# A nanobody against a Microvirga histidine kinase: design review

## The starting interface

The starting design is a nanobody (VHH) that sits against a mostly helical surface of a histidine kinase from Microvirga. All structures and binding outcomes described here come from computation, not measurement.

Target, which may be a single domain of the protein: MTDSALAQTIKERIEAVKKVVNLLAQAGRGDDLHDLRVLLINTMGLLKRDPGTEAAVDDLYAAAAVLVKDASSGISPSARSLRILLSASDRFCSRLVAAVERIEPAEPEPRFKGLEAAYAVQLERFSLNADLDPVGQVA

Starting design: QLQLVESGGGLVQAGGSLRLSCTASGSALEMGWFRQGPGKEREFVASINAKNQKTYYVDSVKGRFTISRDNAKNTLYLQMNSLKSEDTAVYYCAAGQGSFRLWWEHWGKGTRVTVSS

A model of the two together, with the target as the first chain:
Amino acid sequence: MTDSALAQTIKERIEAVKKVVNLLAQAGRGDDLHDLRVLLINTMGLLKRDPGTEAAVDDLYAAAAVLVKDASSGISPSARSLRILLSASDRFCSRLVAAVERIEPAEPEPRFKGLEAAYAVQLERFSLNADLDPVGQVA
Amino acid sequence: QLQLVESGGGLVQAGGSLRLSCTASGSALEMGWFRQGPGKEREFVASINAKNQKTYYVDSVKGRFTISRDNAKNTLYLQMNSLKSEDTAVYYCAAGQGSFRLWWEHWGKGTRVTVSS
């Protein structure tokens, strides 16, 4: 994929994320959360490793999952829940905009010495939070 | 470094079945399958979380594909039933950082599945 094609694909993903987040904000449907998860997984596959972007995408999915879980229990989204979702969406999309702006040769990636151990601890905590994901099914 | 080796790909007629396997050299918090069809981007197919065994599927395979894991063998499976020509792809085993982590660090080399009409 050329740099121009990659940048255009990421721009399309920004718009797709905003669209799915808006649908989630309206109704909190599990189908939209499932669509968001797949969209985010495939979007992250286009990007170089970046801890800030990785944290932002986790925050976005977590905020969406909480809202959908509440909606599935008949709880209307609060102004706070909606603000958290929309803020997380804005932060993640800003990271994608920055990634488009950096589709240039020559920018070195940030160094991550020691981060793999920190990631292992964070992975354990996020794995324990998998029970918050209402679209997963236990076999 | 975590190693992932896929097997089980091949040629099958539409409506048929295949079972893919992926052997991992160690433990991962989440494992899954991705696929890349001709001229398409790599796309998510299914995943399973190692701790709570929750599964996730892309809509186009839901009801036809089943992901499972044998923890004793460190082996991930994808049972593919009712195969369609649009399922033709190279299938990749991947390991990720949990269900909230939406990025995948480890990848196999892939196994080819061809569904003939």

Residues are numbered sequentially along each chain, without an antibody numbering scheme.

Target residues R37 and I41 are central to the site. R37 forms a salt bridge with binder E30, hydrogen bonds to the backbone at S99, and lies against Y56 and L102. I41 is covered by binder F34, F44, L102 and W104. In the binder's CDR3 loop, F100 meets target Y61, R101 pairs with target D58, W103 rests on target M44, R49 and E54, and E105 pairs with R49.

From the binder's framework, E41 forms a salt bridge with target R13, while F44 and Y57 make backbone hydrogen bonds with target N42 and H34, respectively. Binder D59 lies near a like charge, target D35.

## CDR3 and the target surface around D58

The first variant carries F100H and ranks higher than the start, becoming the current lead. The phenylalanine lies against target Y61, whereas the smaller, more polar histidine only grazes R37. The pose shifts, so that binder R101 loses its backbone hydrogen bond to target D58 and binder W103 gains a hydrogen bond to that residue. The benefit may come from this resettling, since histidine itself touches so little.

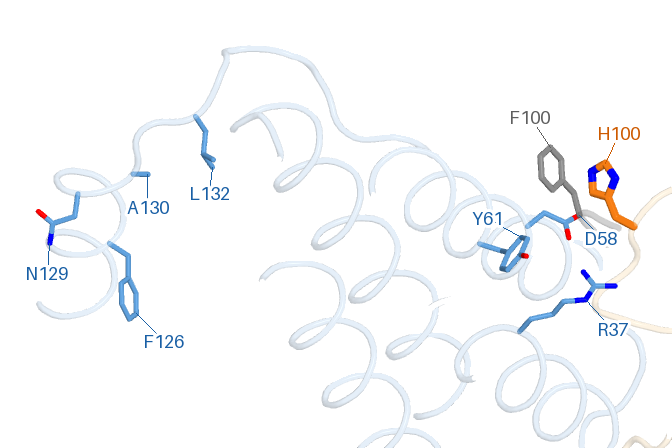
F100H near target R37, D58 and Y61, with the old side chain in gray, the new one in orange and target residues in blue. Only one of the repeated predictions is pictured each time, with dashes for its possible hydrogen bonds; a bond that most other predictions lack is treated as absent in the text.

W103L gives a predicted loss and is not kept. In the current lead, the tryptophan spans target M44, R49 and E54 and hydrogen bonds to D58. Leucine has less surface and no side-chain donor, which may be why this variant has no reliable pose.

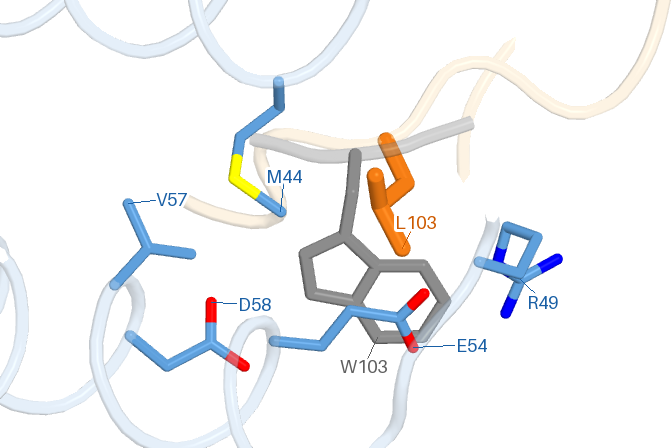
W103L beside target M44, R49, E54 and D58.

With R101S and W103L together, predicted binding is far stronger, and both mutations enter the current lead. Before the change, binder R101 only brushes target R37 and I41, and serine keeps a light touch on R37. L103 now settles against target M44 and E54, and binder Y57 regains its backbone hydrogen bond to target H34.

Since W103L alone ranks lower, serine makes the difference when leucine is present. Removing a long, charged side chain with little to do may let the loop seat more easily. R101S is never tried alone, so whether leucine adds anything remains open.

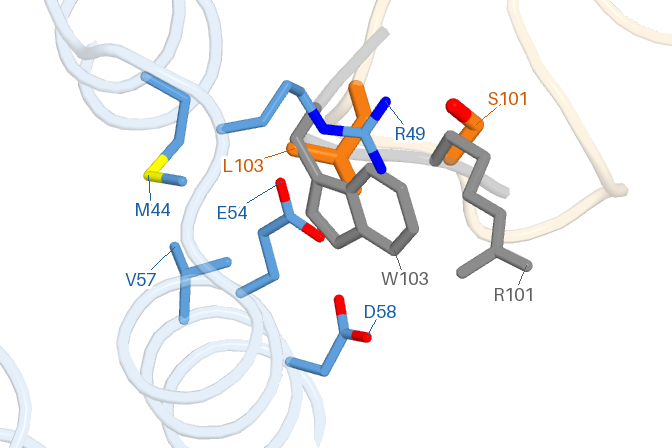
W103L and R101S, shown with target M44, R49, E54 and D58.

L102D ranks far lower than the current lead. The leucine sits in a hydrophobic patch made of target L40, I41, V57 and Y61, and with aspartate the binder cannot be placed with confidence. Burying a carboxylate among these groups probably costs it its surrounding water with little in return.

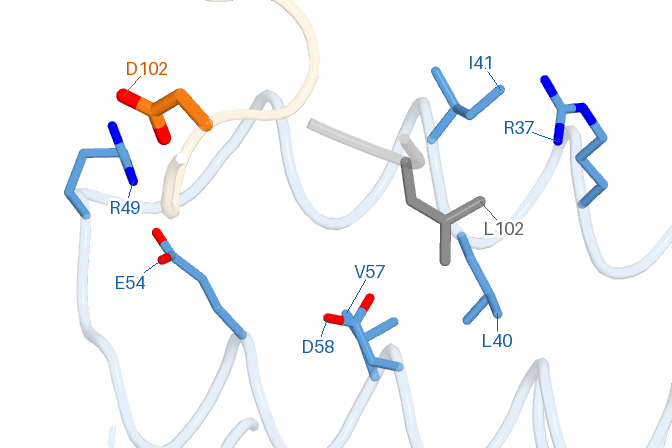
L102D laid onto the earlier design's pose, among target L40, I41, V57 and D58.

Combining Y56K with L102Y brings a large predicted loss. In the current lead, Y56 lies against target R37 and L102 occupies the hydrophobic patch, but the variant finds no dependable pose. Lysine could repel R37, and tyrosine could be too large or polar for the patch. The pair does not separate these effects.

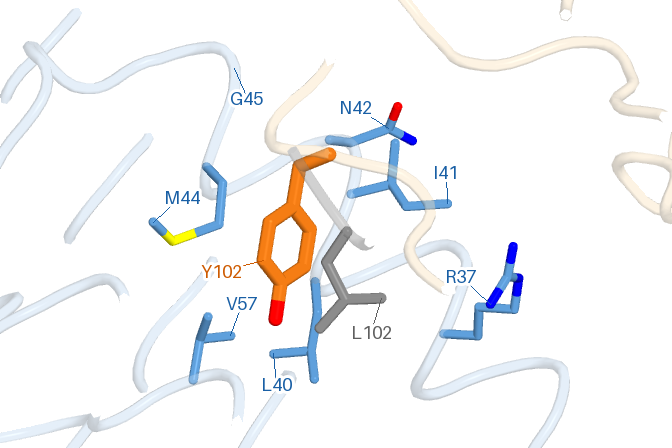
L102Y overlaid on the earlier design's pose, with target L40, I41, M44 and V57.

## Target R37 and the adjoining hydrophobic patch

S47A is expected to hurt greatly. Binder S47, at the base of CDR2, makes only glancing contact with target R37, yet removing its hydroxyl leaves the pose uncertain. The contacts do not explain so large an effect.

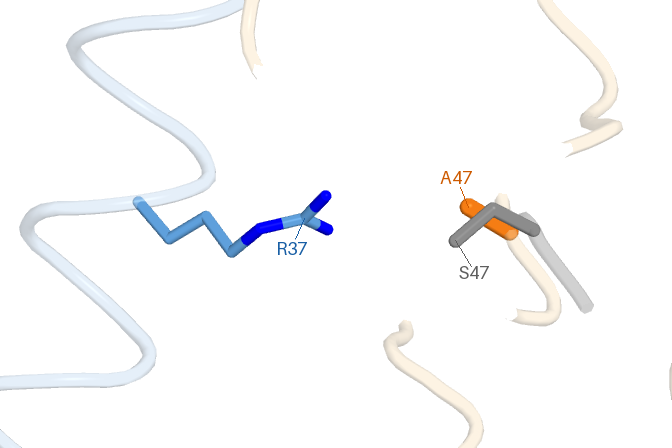
S47A next to target R37.

The variant with S47R and Y56R ranks far lower. Both original residues border target R37, the serine lightly and the tyrosine closely, and no clear pose emerges once they are replaced. Positive charges crowded beside an arginine are a plausible cause, though the loss of S47 may be enough.

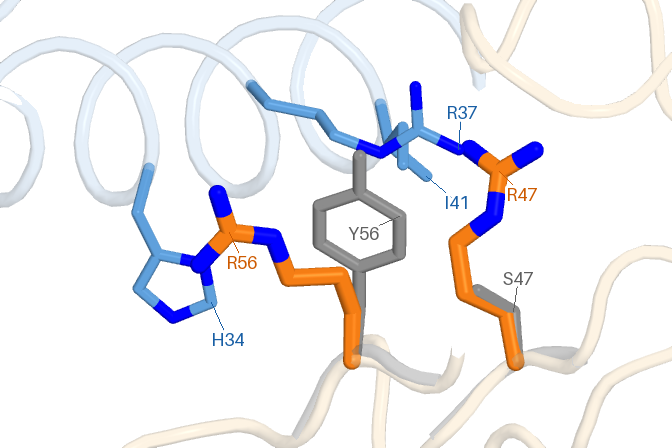
Y56R and S47R placed on the earlier design's pose, near target H34, R37 and I41.

For L102F, predicted binding is far weaker. The ring keeps leucine's contacts with target L40, I41, V57 and Y61 and extends to R37 and M44, while binder V58 comes to rest on target V38. These added contacts do not account for the loss. The patch may suit leucine's branched shape better than a rigid ring, and touching more of the target need not mean fitting it better.

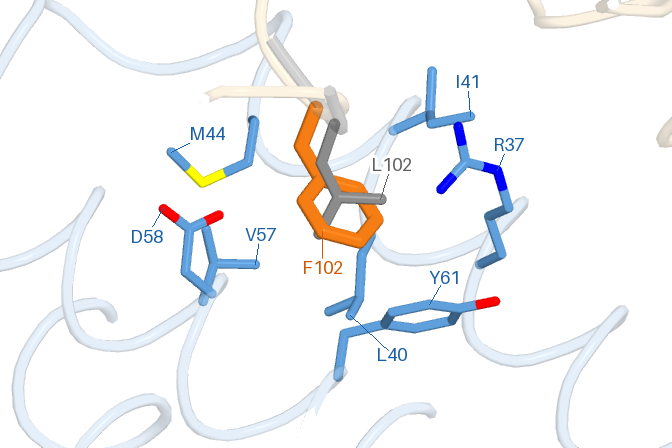
L102F among target R37, L40, I41, M44, V57 and Y61.

E30D produces a large predicted loss. The glutamate forms a salt bridge with target R37, and the aspartate variant has no well-defined pose. Aspartate keeps the charge but is a methylene shorter, which suggests that this bridge depends on reach and geometry.

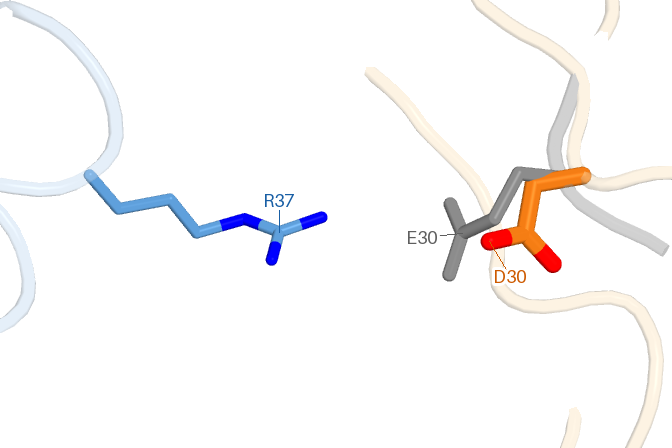
E30D laid onto the earlier design's pose, beside target R37.

H100F paired with L102F ranks far lower. In the current lead, H100 only skims target D58 and L102 fills the hydrophobic patch; with phenylalanine at both positions, the binder's placement is unresolved. L102F already brings a large loss alone, so little can be concluded about restoring F100.

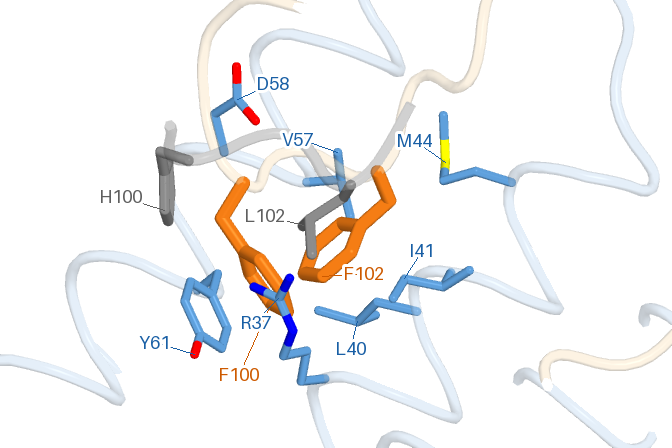
L102F and H100F on the earlier design's pose, with target I41, V57, D58 and Y61.

Y56F gives a predicted gain and joins the current lead. Tyrosine rests on target R37, while phenylalanine lies against H34 and V38 as well. Dropping the hydroxyl may let the ring sit closer along the helix without burying a polar group. Binder L102 loses its contact with target L40, apparently a tolerable trade.

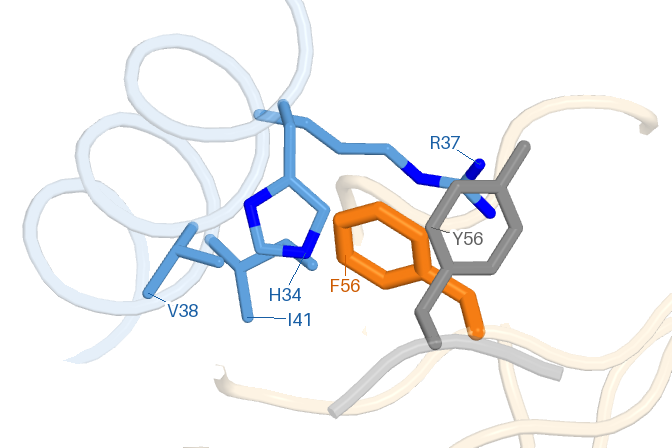
Y56F with target H34, R37, V38 and I41.

## Around target R49, R37 and I41

E105Q ranks about the same as the current lead, which keeps its glutamate. Glutamine still lies against target R49 but cannot form the salt bridge. The charge pair therefore seems to add little, as is common where water competes for both partners.

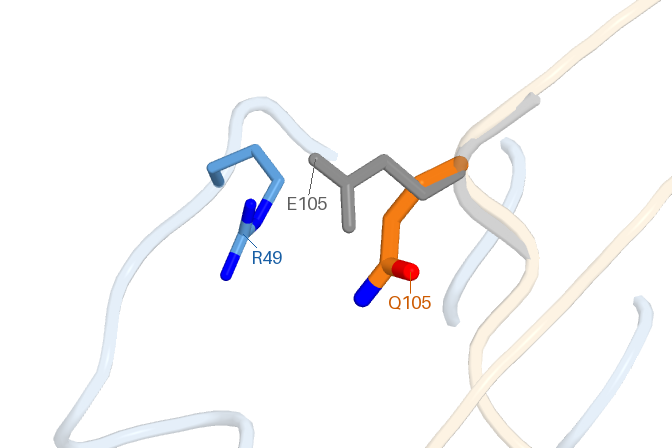
E105Q alongside target R49.

Predicted binding is far weaker with S47F. The serine's faint contact with target R37 gives way to a complex with no trustworthy pose. Bulk cannot be the whole reason, because alanine also ranks far lower. Serine's small size and hydroxyl together may support the local shape of the binder.

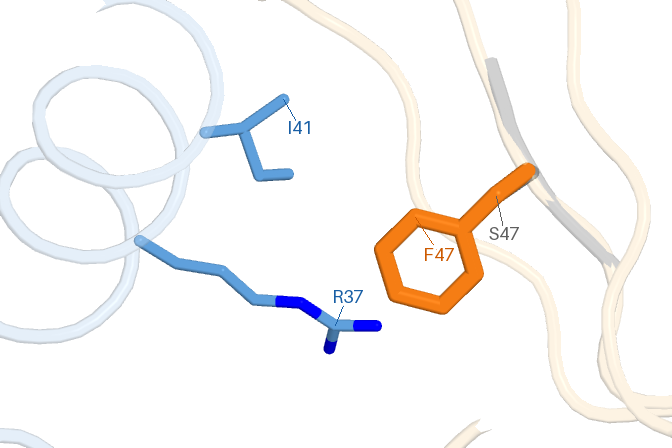
S47F overlaid on the earlier design's pose, near target R37 and I41.

Q97T leaves predicted binding essentially unchanged and is not carried forward. Neither glutamine nor threonine holds a steady contact with the target, which is consistent with the neutral result.

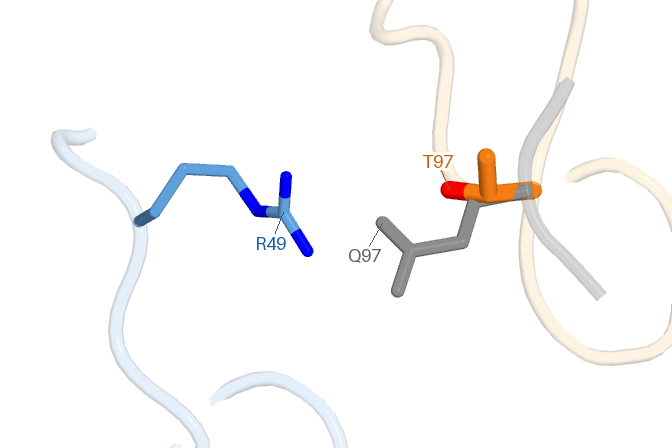
Q97T, with target R49 drawn.

Together, Q97W and E105W are expected to hurt severely. Q97 has no stable target partner, E105 pairs with target R49, and the double variant cannot be positioned reliably. Since milder polar replacements are tolerated at both positions, added bulk is a likelier cause than the lost charge, though either tryptophan could be responsible.

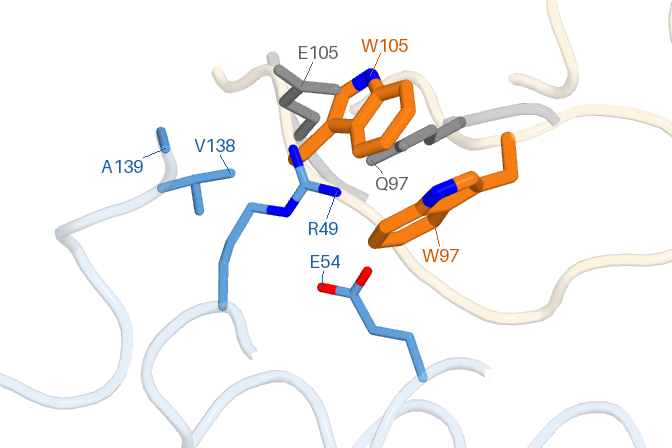
E105W and Q97W, shown with target R49, E54, V138 and A139.

S101D with W104K ranks far lower. In the current lead, S101 brushes target R37 and I41, and W104 lightly touches I41. The variant has no settled pose. New charges near the nonpolar I41 may be costly, or the tryptophan may help shape CDR3, but neither mutation is tested alone.

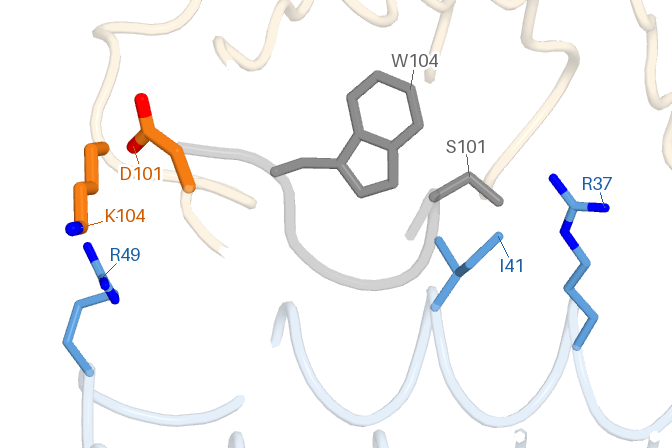
W104K and S101D laid onto the earlier design's pose, with target R37, I41 and R49.

## The interface as a whole

The best design in the series carries Y56F, F100H, R101S and W103L. It ranks far higher than the start, and its interface is predicted with confidence.

Final design: QLQLVESGGGLVQAGGSLRLSCTASGSALEMGWFRQGPGKEREFVASINAKNQKTFYVDSVKGRFTISRDNAKNTLYLQMNSLKSEDTAVYYCAAGQGSHSLLWEHWGKGTRVTVSS

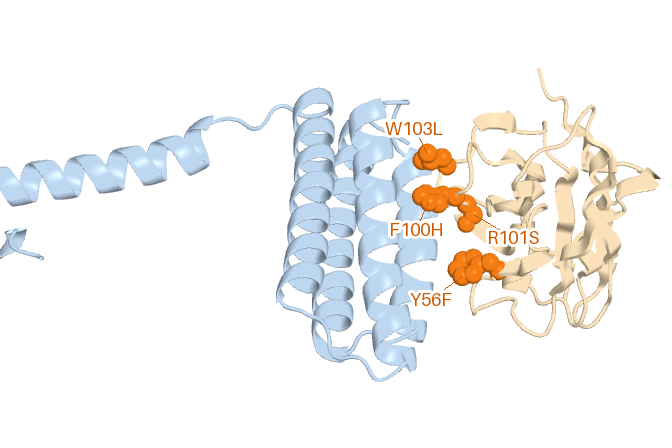
The whole final complex, with the target in pale blue, the binder in pale orange and the side chains that differ from the start as orange spheres.

The predictions favor a binder that surrounds target R37 and covers the nonpolar surface beside it. Around R37, that means a glutamate at binder position 30 for the salt bridge, a serine at 47, and a phenylalanine at 56 that also reaches target H34 and V38. At binder position 102, leucine against target V57 and Y61 is preferred to every replacement tried. Binder F34 and F44 cover target I41, and binder E41 pairs with target R13, although these positions are never varied.

Elsewhere in CDR3, the predictions favor histidine over phenylalanine at 100. Leucine at 103, against target M44 and E54, is favored when serine accompanies it at 101. Binder positions 97 and 105 tolerate modest polar substitutions.

The predictions disfavor a shorter acid at 30, replacement of S47, and an acidic or aromatic side chain at 102. On the less direct evidence of paired mutations, they also argue against positive charge at 56, tryptophans at both 97 and 105, and new charges at 101 and 104 together.